# Fitting a minibinder to an ABM domain

The surface this binder covers runs from a helical stretch rich in phenylalanine and lysine, through a loop of mostly glycine and lysine, to neighbouring beta strands. It belongs to the target, an ABM domain-containing protein from Bacillaceae. All structures and binding effects described here are predicted, not measured.

Target sequence: MYIVTNTIRVKTGFGDELIARFKETKAIQEFEGFVRLELWRTEGVTEFEELKVCTTWDKKESFEAWFKSESFKKAHSGKKGKSGNVIGSDIHKYEVVVEHAAAVPVE

Starting minibinder, 74 residues in three helices: QIKLKDKFTEDELYEAFEELMDFALEMARKGIDSELLEEMWDIIYWASFEDLLEEFEKFIKEALRLREEIEAAQ

Each design adds mutations to the current lead, the best binder so far, which at first is the starting sequence.

## The helical face and adjoining strands

Q: What do L25E and S48W do to the starting binder?

A: They are predicted to be strongly deleterious. Binder Leu25 lies against target Ser69, Glu70 and Lys73, and binder Ser48 against target Phe72 and His76. The mutant cannot be placed reliably. Tryptophan may be too bulky for this spot, and glutamate may repel target Glu70.

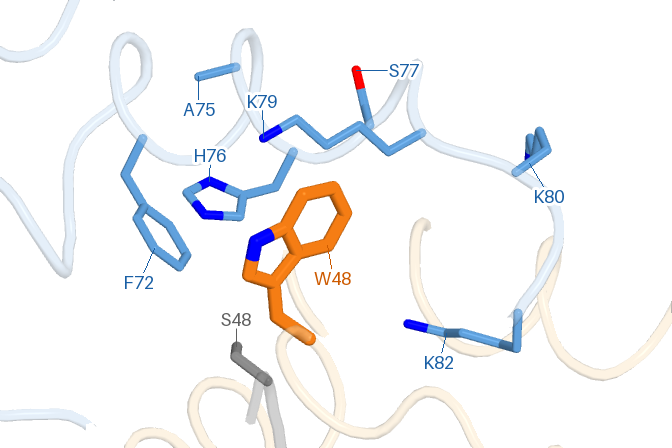
S48W near target Phe72 and His76, with the old side chain gray, the new one orange and target residues blue. Each close-up shows one of several predicted models, with close polar atoms joined by dashes; the discussion ignores those that don't recur across predictions.

Q: How do D22E and E38R fare?

A: The prediction is strongly deleterious. Binder Asp22 and Glu38 form salt bridges with target Lys73 and Lys68, respectively. No trustworthy complex emerges afterward, but arginine facing lysine is a plausible liability.

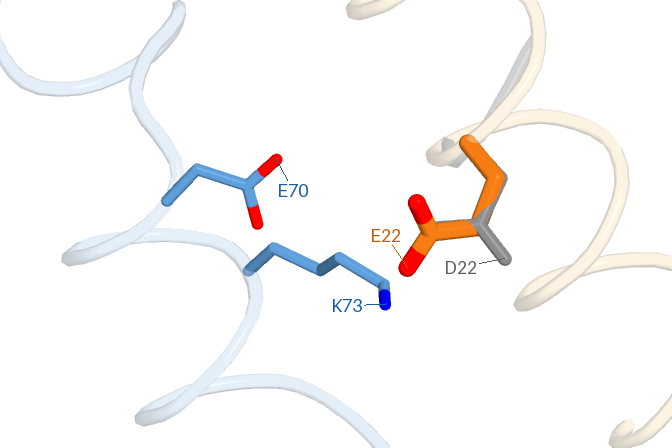
D22E, overlaid on the earlier pose, beside target Glu70 and Lys73.

Q: What about Y45L with D51Y?

A: This pair is predicted to be strongly beneficial, and the design becomes the current lead. On binder helix 2, Leu45 keeps tyrosine's contacts with target Phe63, Phe67 and Ile91, giving up Lys93. In the following binder loop, Asp51 meets only target Val86, whereas Tyr51 also reaches target Ile8, Gly81 and Ser89. Binder Ile44 and Trp46 gain contacts with target Phe67 and Asp90, respectively. Leucine probably suits the oily patch while tyrosine covers more surface, though their contributions cannot be separated.

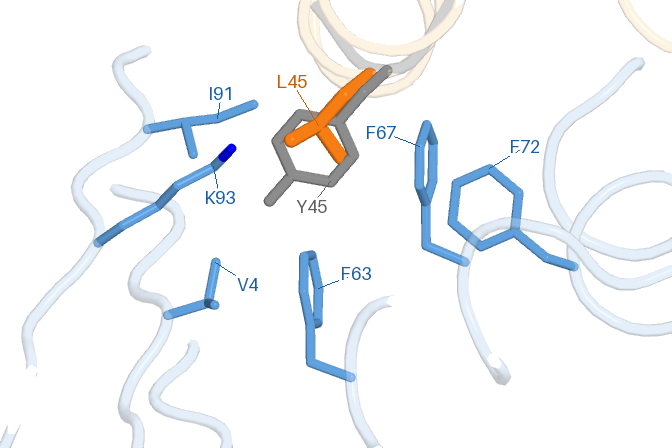
Y45L among target Phe63, Phe67, Ile91 and Lys93.

## Around the target's aromatic residues

Q: What follows from D22Y and F49W?

A: A strongly deleterious effect is predicted. Binder Phe49 nestles among target Asn6, Phe72, His76 and Ile91, where tryptophan may not fit. Tyrosine also cannot reproduce the salt bridge from binder Asp22 to target Lys73. Both explanations are tentative, since the mutant's placement is uncertain.

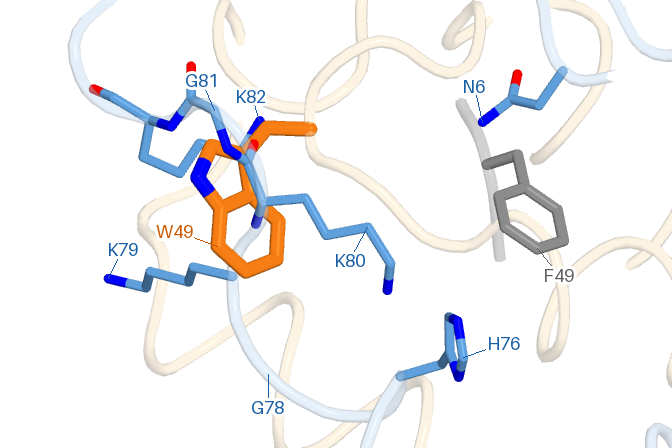
F49W, overlaid on the earlier pose, near target Asn6, His76 and Lys80.

Q: How does the current lead respond to E10V and S48Q?

A: The mutations are predicted to be strongly deleterious. Binder Glu10 touches target Lys79, while valine finds no lasting partner. Binder Gln48 keeps serine's contact with target Phe72, adds His76, and moves a backbone hydrogen bond from target Lys80 to Lys82. Crowding at position 48, or losing an acid near the lysine-rich loop, could be responsible.

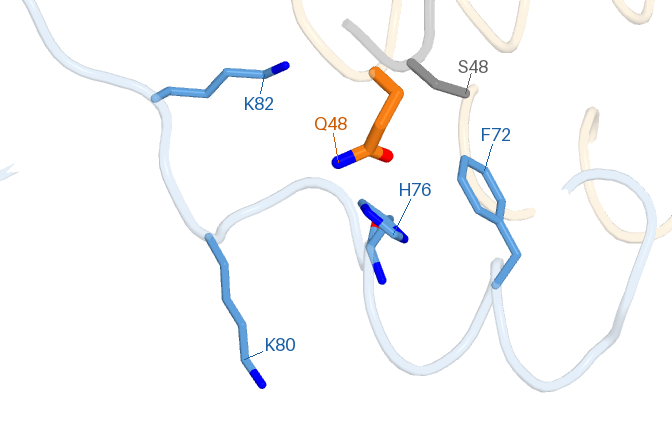
S48Q with target Phe72, His76, Lys80 and Lys82.

Q: What happens with F17L and L45T?

A: Together they are predicted to be strongly deleterious. Binder Phe17 rests on target Ser77, but leucine only grazes target His76. Binder Thr45 loses leucine's contact with target Phe63 and scarcely reaches Phe67 and Ile91. A shorter, more polar side chain probably covers this hydrophobic patch poorly.

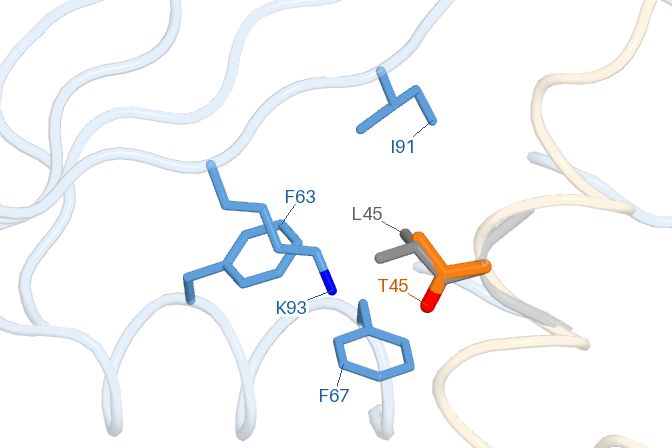
L45T facing target Phe63, Phe67 and Ile91.

## The charged rim and its aromatic neighbours

Q: What is the effect of L25I and E38F?

A: It is predicted to be strongly deleterious. In the current lead, binder Leu25 touches target Ser69 and Lys73, and binder Glu38 pairs with target Lys68. The mutant has no dependable binding geometry. Phenylalanine removes the pairing charge and beta-branched isoleucine suits helices less well, so either may matter.

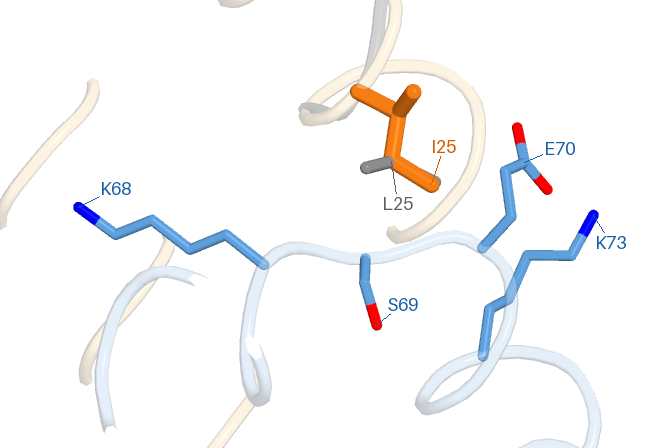
L25I, overlaid on the earlier pose, near target Lys68, Ser69, Glu70 and Lys73.

Q: And L25Q combined with F49L?

A: This combination is predicted to be deleterious. Binder Gln25 trades leucine's packing for hydrogen bonds to target Glu70 and the Lys68 backbone. Binder Leu49 retains target Ile91 and makes a backbone hydrogen bond to Asn6, but loses the ring's contacts with target Phe72 and His76. The salt bridge from binder Glu38 also disappears. The new polar bonds apparently do not repay these losses.

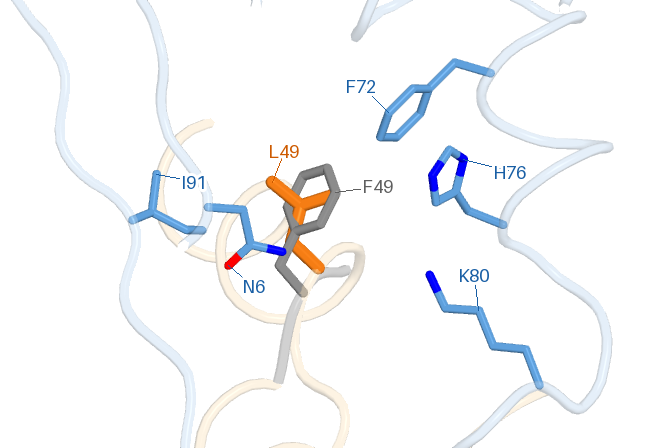
F49L among target Asn6, Phe72, His76 and Ile91.

Q: Where do D11E and W41H take the design?

A: In a strongly deleterious direction, according to the prediction. Binder Asp11 forms a salt bridge with target Lys79 that glutamate fails to maintain, despite its identical charge. Binder His41 still meets target Phe67 and Lys68, but its smaller, more polar ring probably buries them less well than tryptophan does.

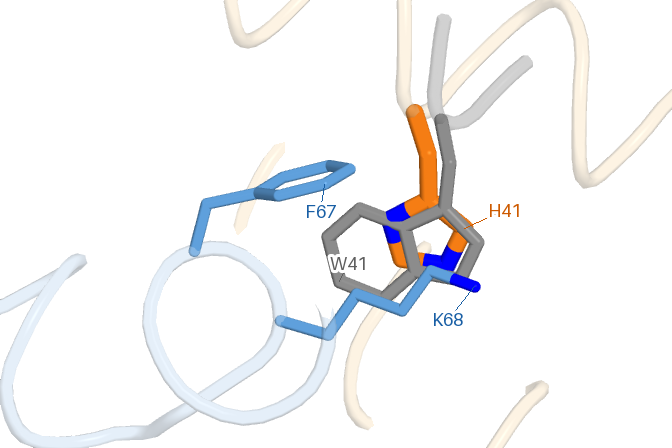
W41H against target Phe67 and Lys68.

Q: How do W41I and F49M perform?

A: They are predicted to be strongly deleterious. The binder loses the Trp41 ring over target Phe67 and Lys68, and the Phe49 ring beside target Phe72 and His76. No convincing arrangement is found for the mutant, suggesting that hydrophobicity alone may not replace aromatic shape.

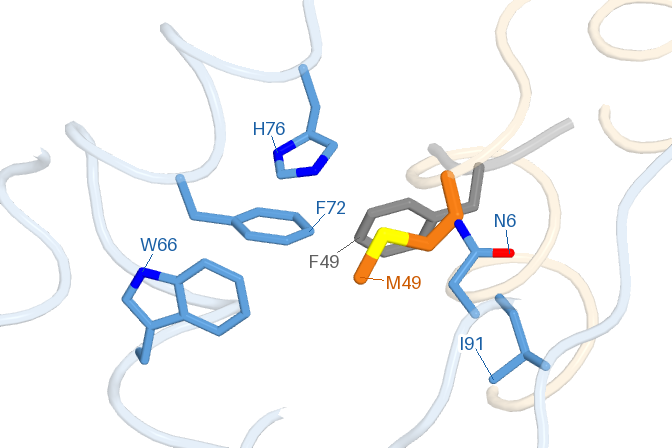
F49M near target Asn6, Trp66, Phe72, His76 and Ile91.

Q: What comes of L25K and L53G?

A: The predicted result is strongly deleterious. Binder Lys25 exchanges leucine's packing for a salt bridge with target Glu70, while binder Phe49 loses target Phe72. Binder position 53 stays marginal, brushing target Lys82 as leucine and Ser83 and Val86 as glycine. Glycine may loosen binder helix 3, and the new charge pair does not rescue the design.

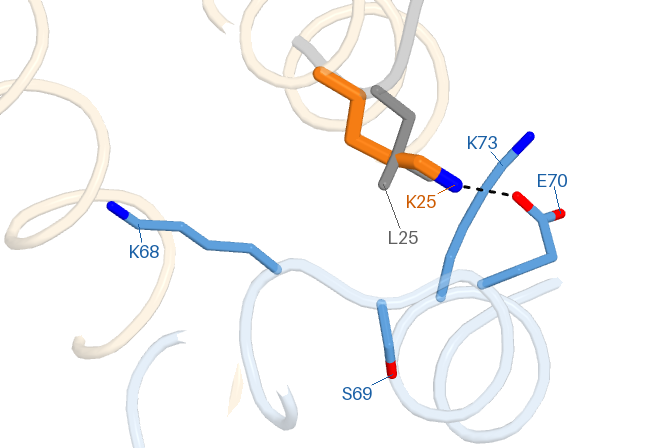
L25K beside target Lys68, Ser69, Glu70 and Lys73.

## Where binder helix 1 crosses the target

Q: What do M21F and A28Q bring?

A: They are predicted to be beneficial, and both join the current lead. Binder Met21 contacts target Lys73 and Ser77, whereas phenylalanine lies against target Phe72 and Lys73. Binder Gln28 reaches target Lys68, where alanine has no consistent contact, and binder Leu25 loses target Ser69. Aromatic packing, glutamine's reach or both could explain the gain.

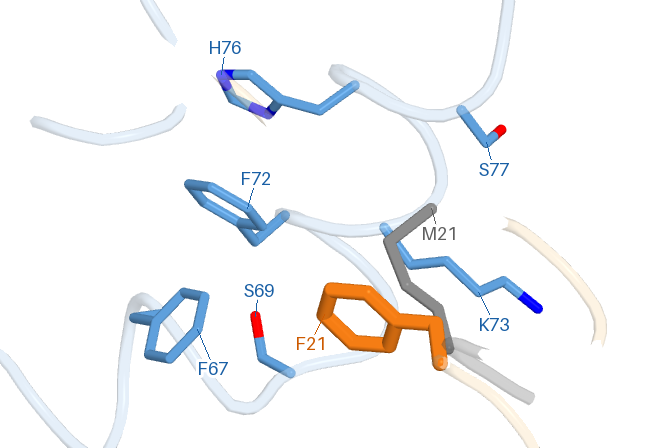
M21F near target Phe72, Lys73 and Ser77.

Q: What about E18Q and F21W?

A: The pair is predicted to be deleterious. Binder Gln18 keeps glutamate's contacts with target Ser77 and adds a hydrogen bond to its backbone. Binder Trp21 retains target Lys73 but leaves Phe72 for Lys68 and Ser69. Binder Glu38 loses its salt bridge, and binder Gln28 switches from packing to hydrogen bonding with target Lys68. The larger ring may disturb this rim, or the charge at position 18 may matter.

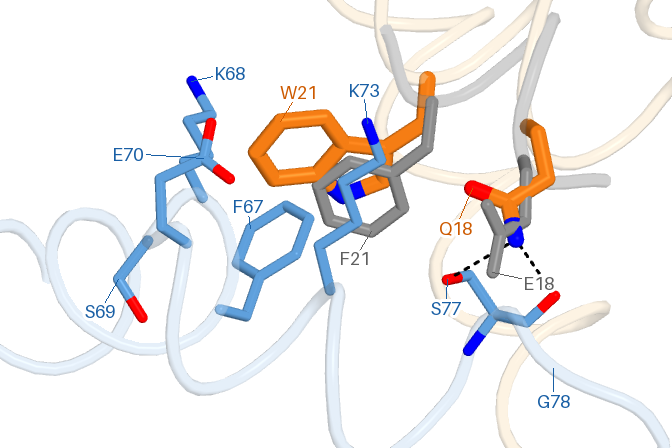
F21W and E18Q with target Lys68, Ser69, Lys73 and Ser77.

## The lysine-rich loop and nearby helical face

Q: How do L25S and S48G turn out?

A: A beneficial effect is predicted, making this design the current lead. Binder Leu25, by now touching target Glu70, gives way to a serine with no stable contact. Binder Gly48 swaps serine's contact with target Phe72 for a backbone hydrogen bond to Lys80. Binder Phe17 and Glu18 gain target Lys73, binder Phe21 shifts from target Phe72 to Lys68, and the salt bridge from binder Glu38 is lost. Smaller side chains may let the surfaces settle together differently.

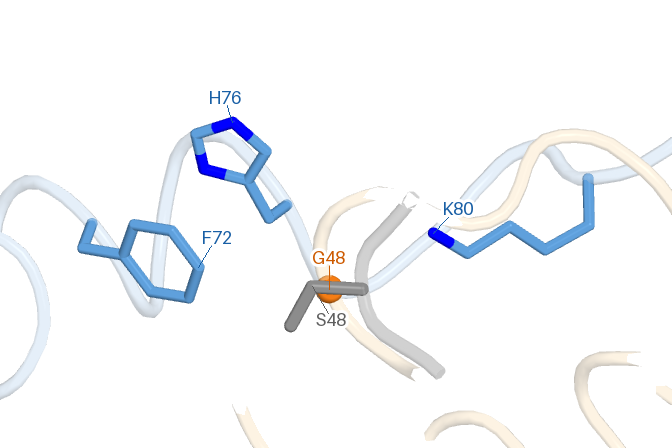
S48G beside target Phe72, His76 and Lys80.

Q: What is the result of E10I with A47F?

A: It is predicted to be strongly deleterious. Binder Glu10 lightly touches target Lys80 and Lys82, and binder Ala47 makes a backbone hydrogen bond to Lys80. The mutant's position is unresolved. Phenylalanine might obstruct the loop, while isoleucine removes a complementary charge.

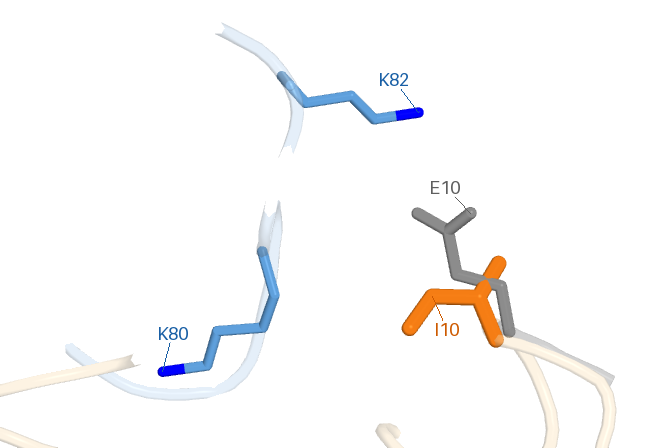
E10I, overlaid on the earlier pose, near target Lys80 and Lys82.

Q: How do W46H and F56V compare with the current lead?

A: They are predicted to be roughly neutral and are not kept. Binder His46 preserves tryptophan's contact with target Ile91 but not Asp90, and binder Val56 loses phenylalanine's contact with target Lys80. New contacts from binder Tyr14 to target Ser77 and Gly78 may compensate.

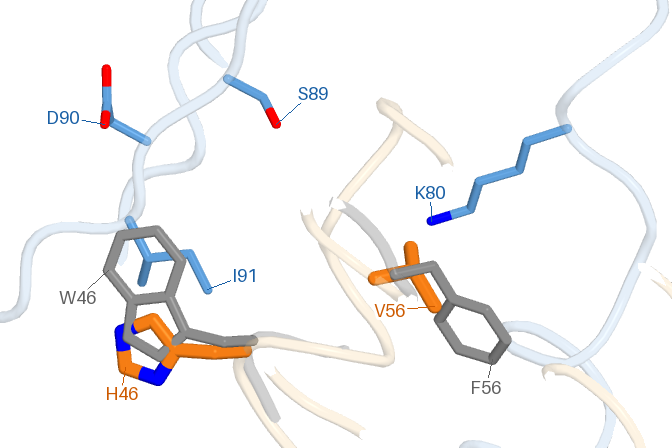
W46H and F56V with target Lys80, Asp90 and Ile91.

Q: What happens with F21Y and L45V?

A: These mutations are predicted to be strongly deleterious. Binder Phe21 rests against target Lys68, Ser69 and Lys73. Tyrosine keeps the lysine contacts and hydrogen bonds to the target backbone from Phe67 through Ser69. Binder Leu45, now spanning target Phe63, Phe67 and Phe72, shrinks to a valine that reaches only Phe67. Lost hydrophobic coverage plausibly outweighs the added bonds.

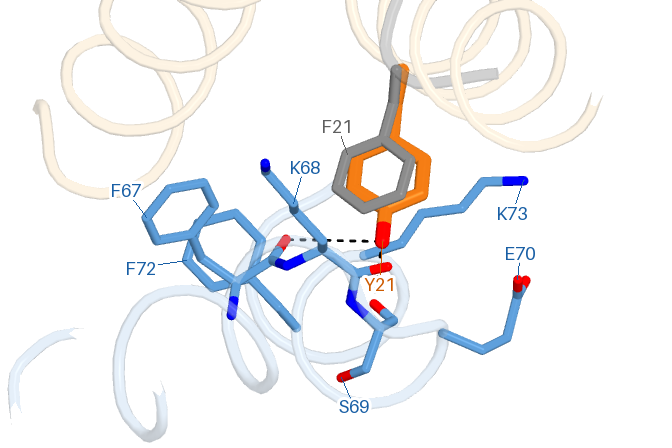
F21Y among target Phe67, Lys68, Ser69 and Lys73.

## The whole interface

The best design carries M21F, L25S, A28Q, Y45L, S48G and D51Y. Together they are predicted to be strongly beneficial relative to the start, and the interface is modelled with confidence.

Final sequence: QIKLKDKFTEDELYEAFEELFDFASEMQRKGIDSELLEEMWDIILWAGFEYLLEEFEKFIKEALRLREEIEAAQ

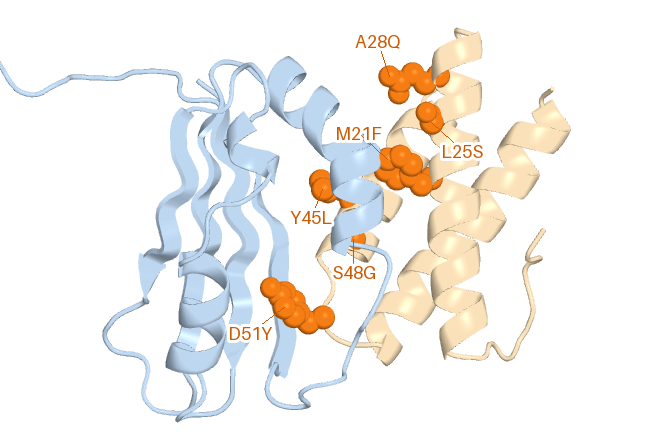
The final complex, with the target pale blue, the binder pale orange and side chains that differ from the start as orange spheres.

Because mutations come in pairs, preferences at single positions remain inferences. The predictions favor a hydrophobic centre on binder helix 2: Trp41 over target Phe67 and Lys68, Leu45 against target Phe63, Phe67 and Phe72, and Phe49 among target Asn6, Trp66, Phe72, His76 and Ile91. On either side, they favor binder Phe21 against target Lys68 and Lys73, and binder Tyr51 against target Ile8 and Val86.

They also favor small residues at binder positions 47 and 48, where backbone hydrogen bonds engage target Lys80. Polar partners complete the rim, with binder Glu18 meeting target Ser77, binder Gln28 meeting target Lys68, and binder Asp22 and Asp42 pairing with target Lys73 and Lys93. Binder position 25 needs no direct contact, and the rings at 46 and 56 appear replaceable.

In the binder, the predictions discourage bulk at 47 or 48, short beta-branched residues at 45, replacing the rings at 41 or 49, enlarging Phe21, and exchanging acids near the target's lysines for hydrophobic or positive residues. Added hydrogen bonds or salt bridges do not appear to make up for thinner packing by binder positions 45 and 49.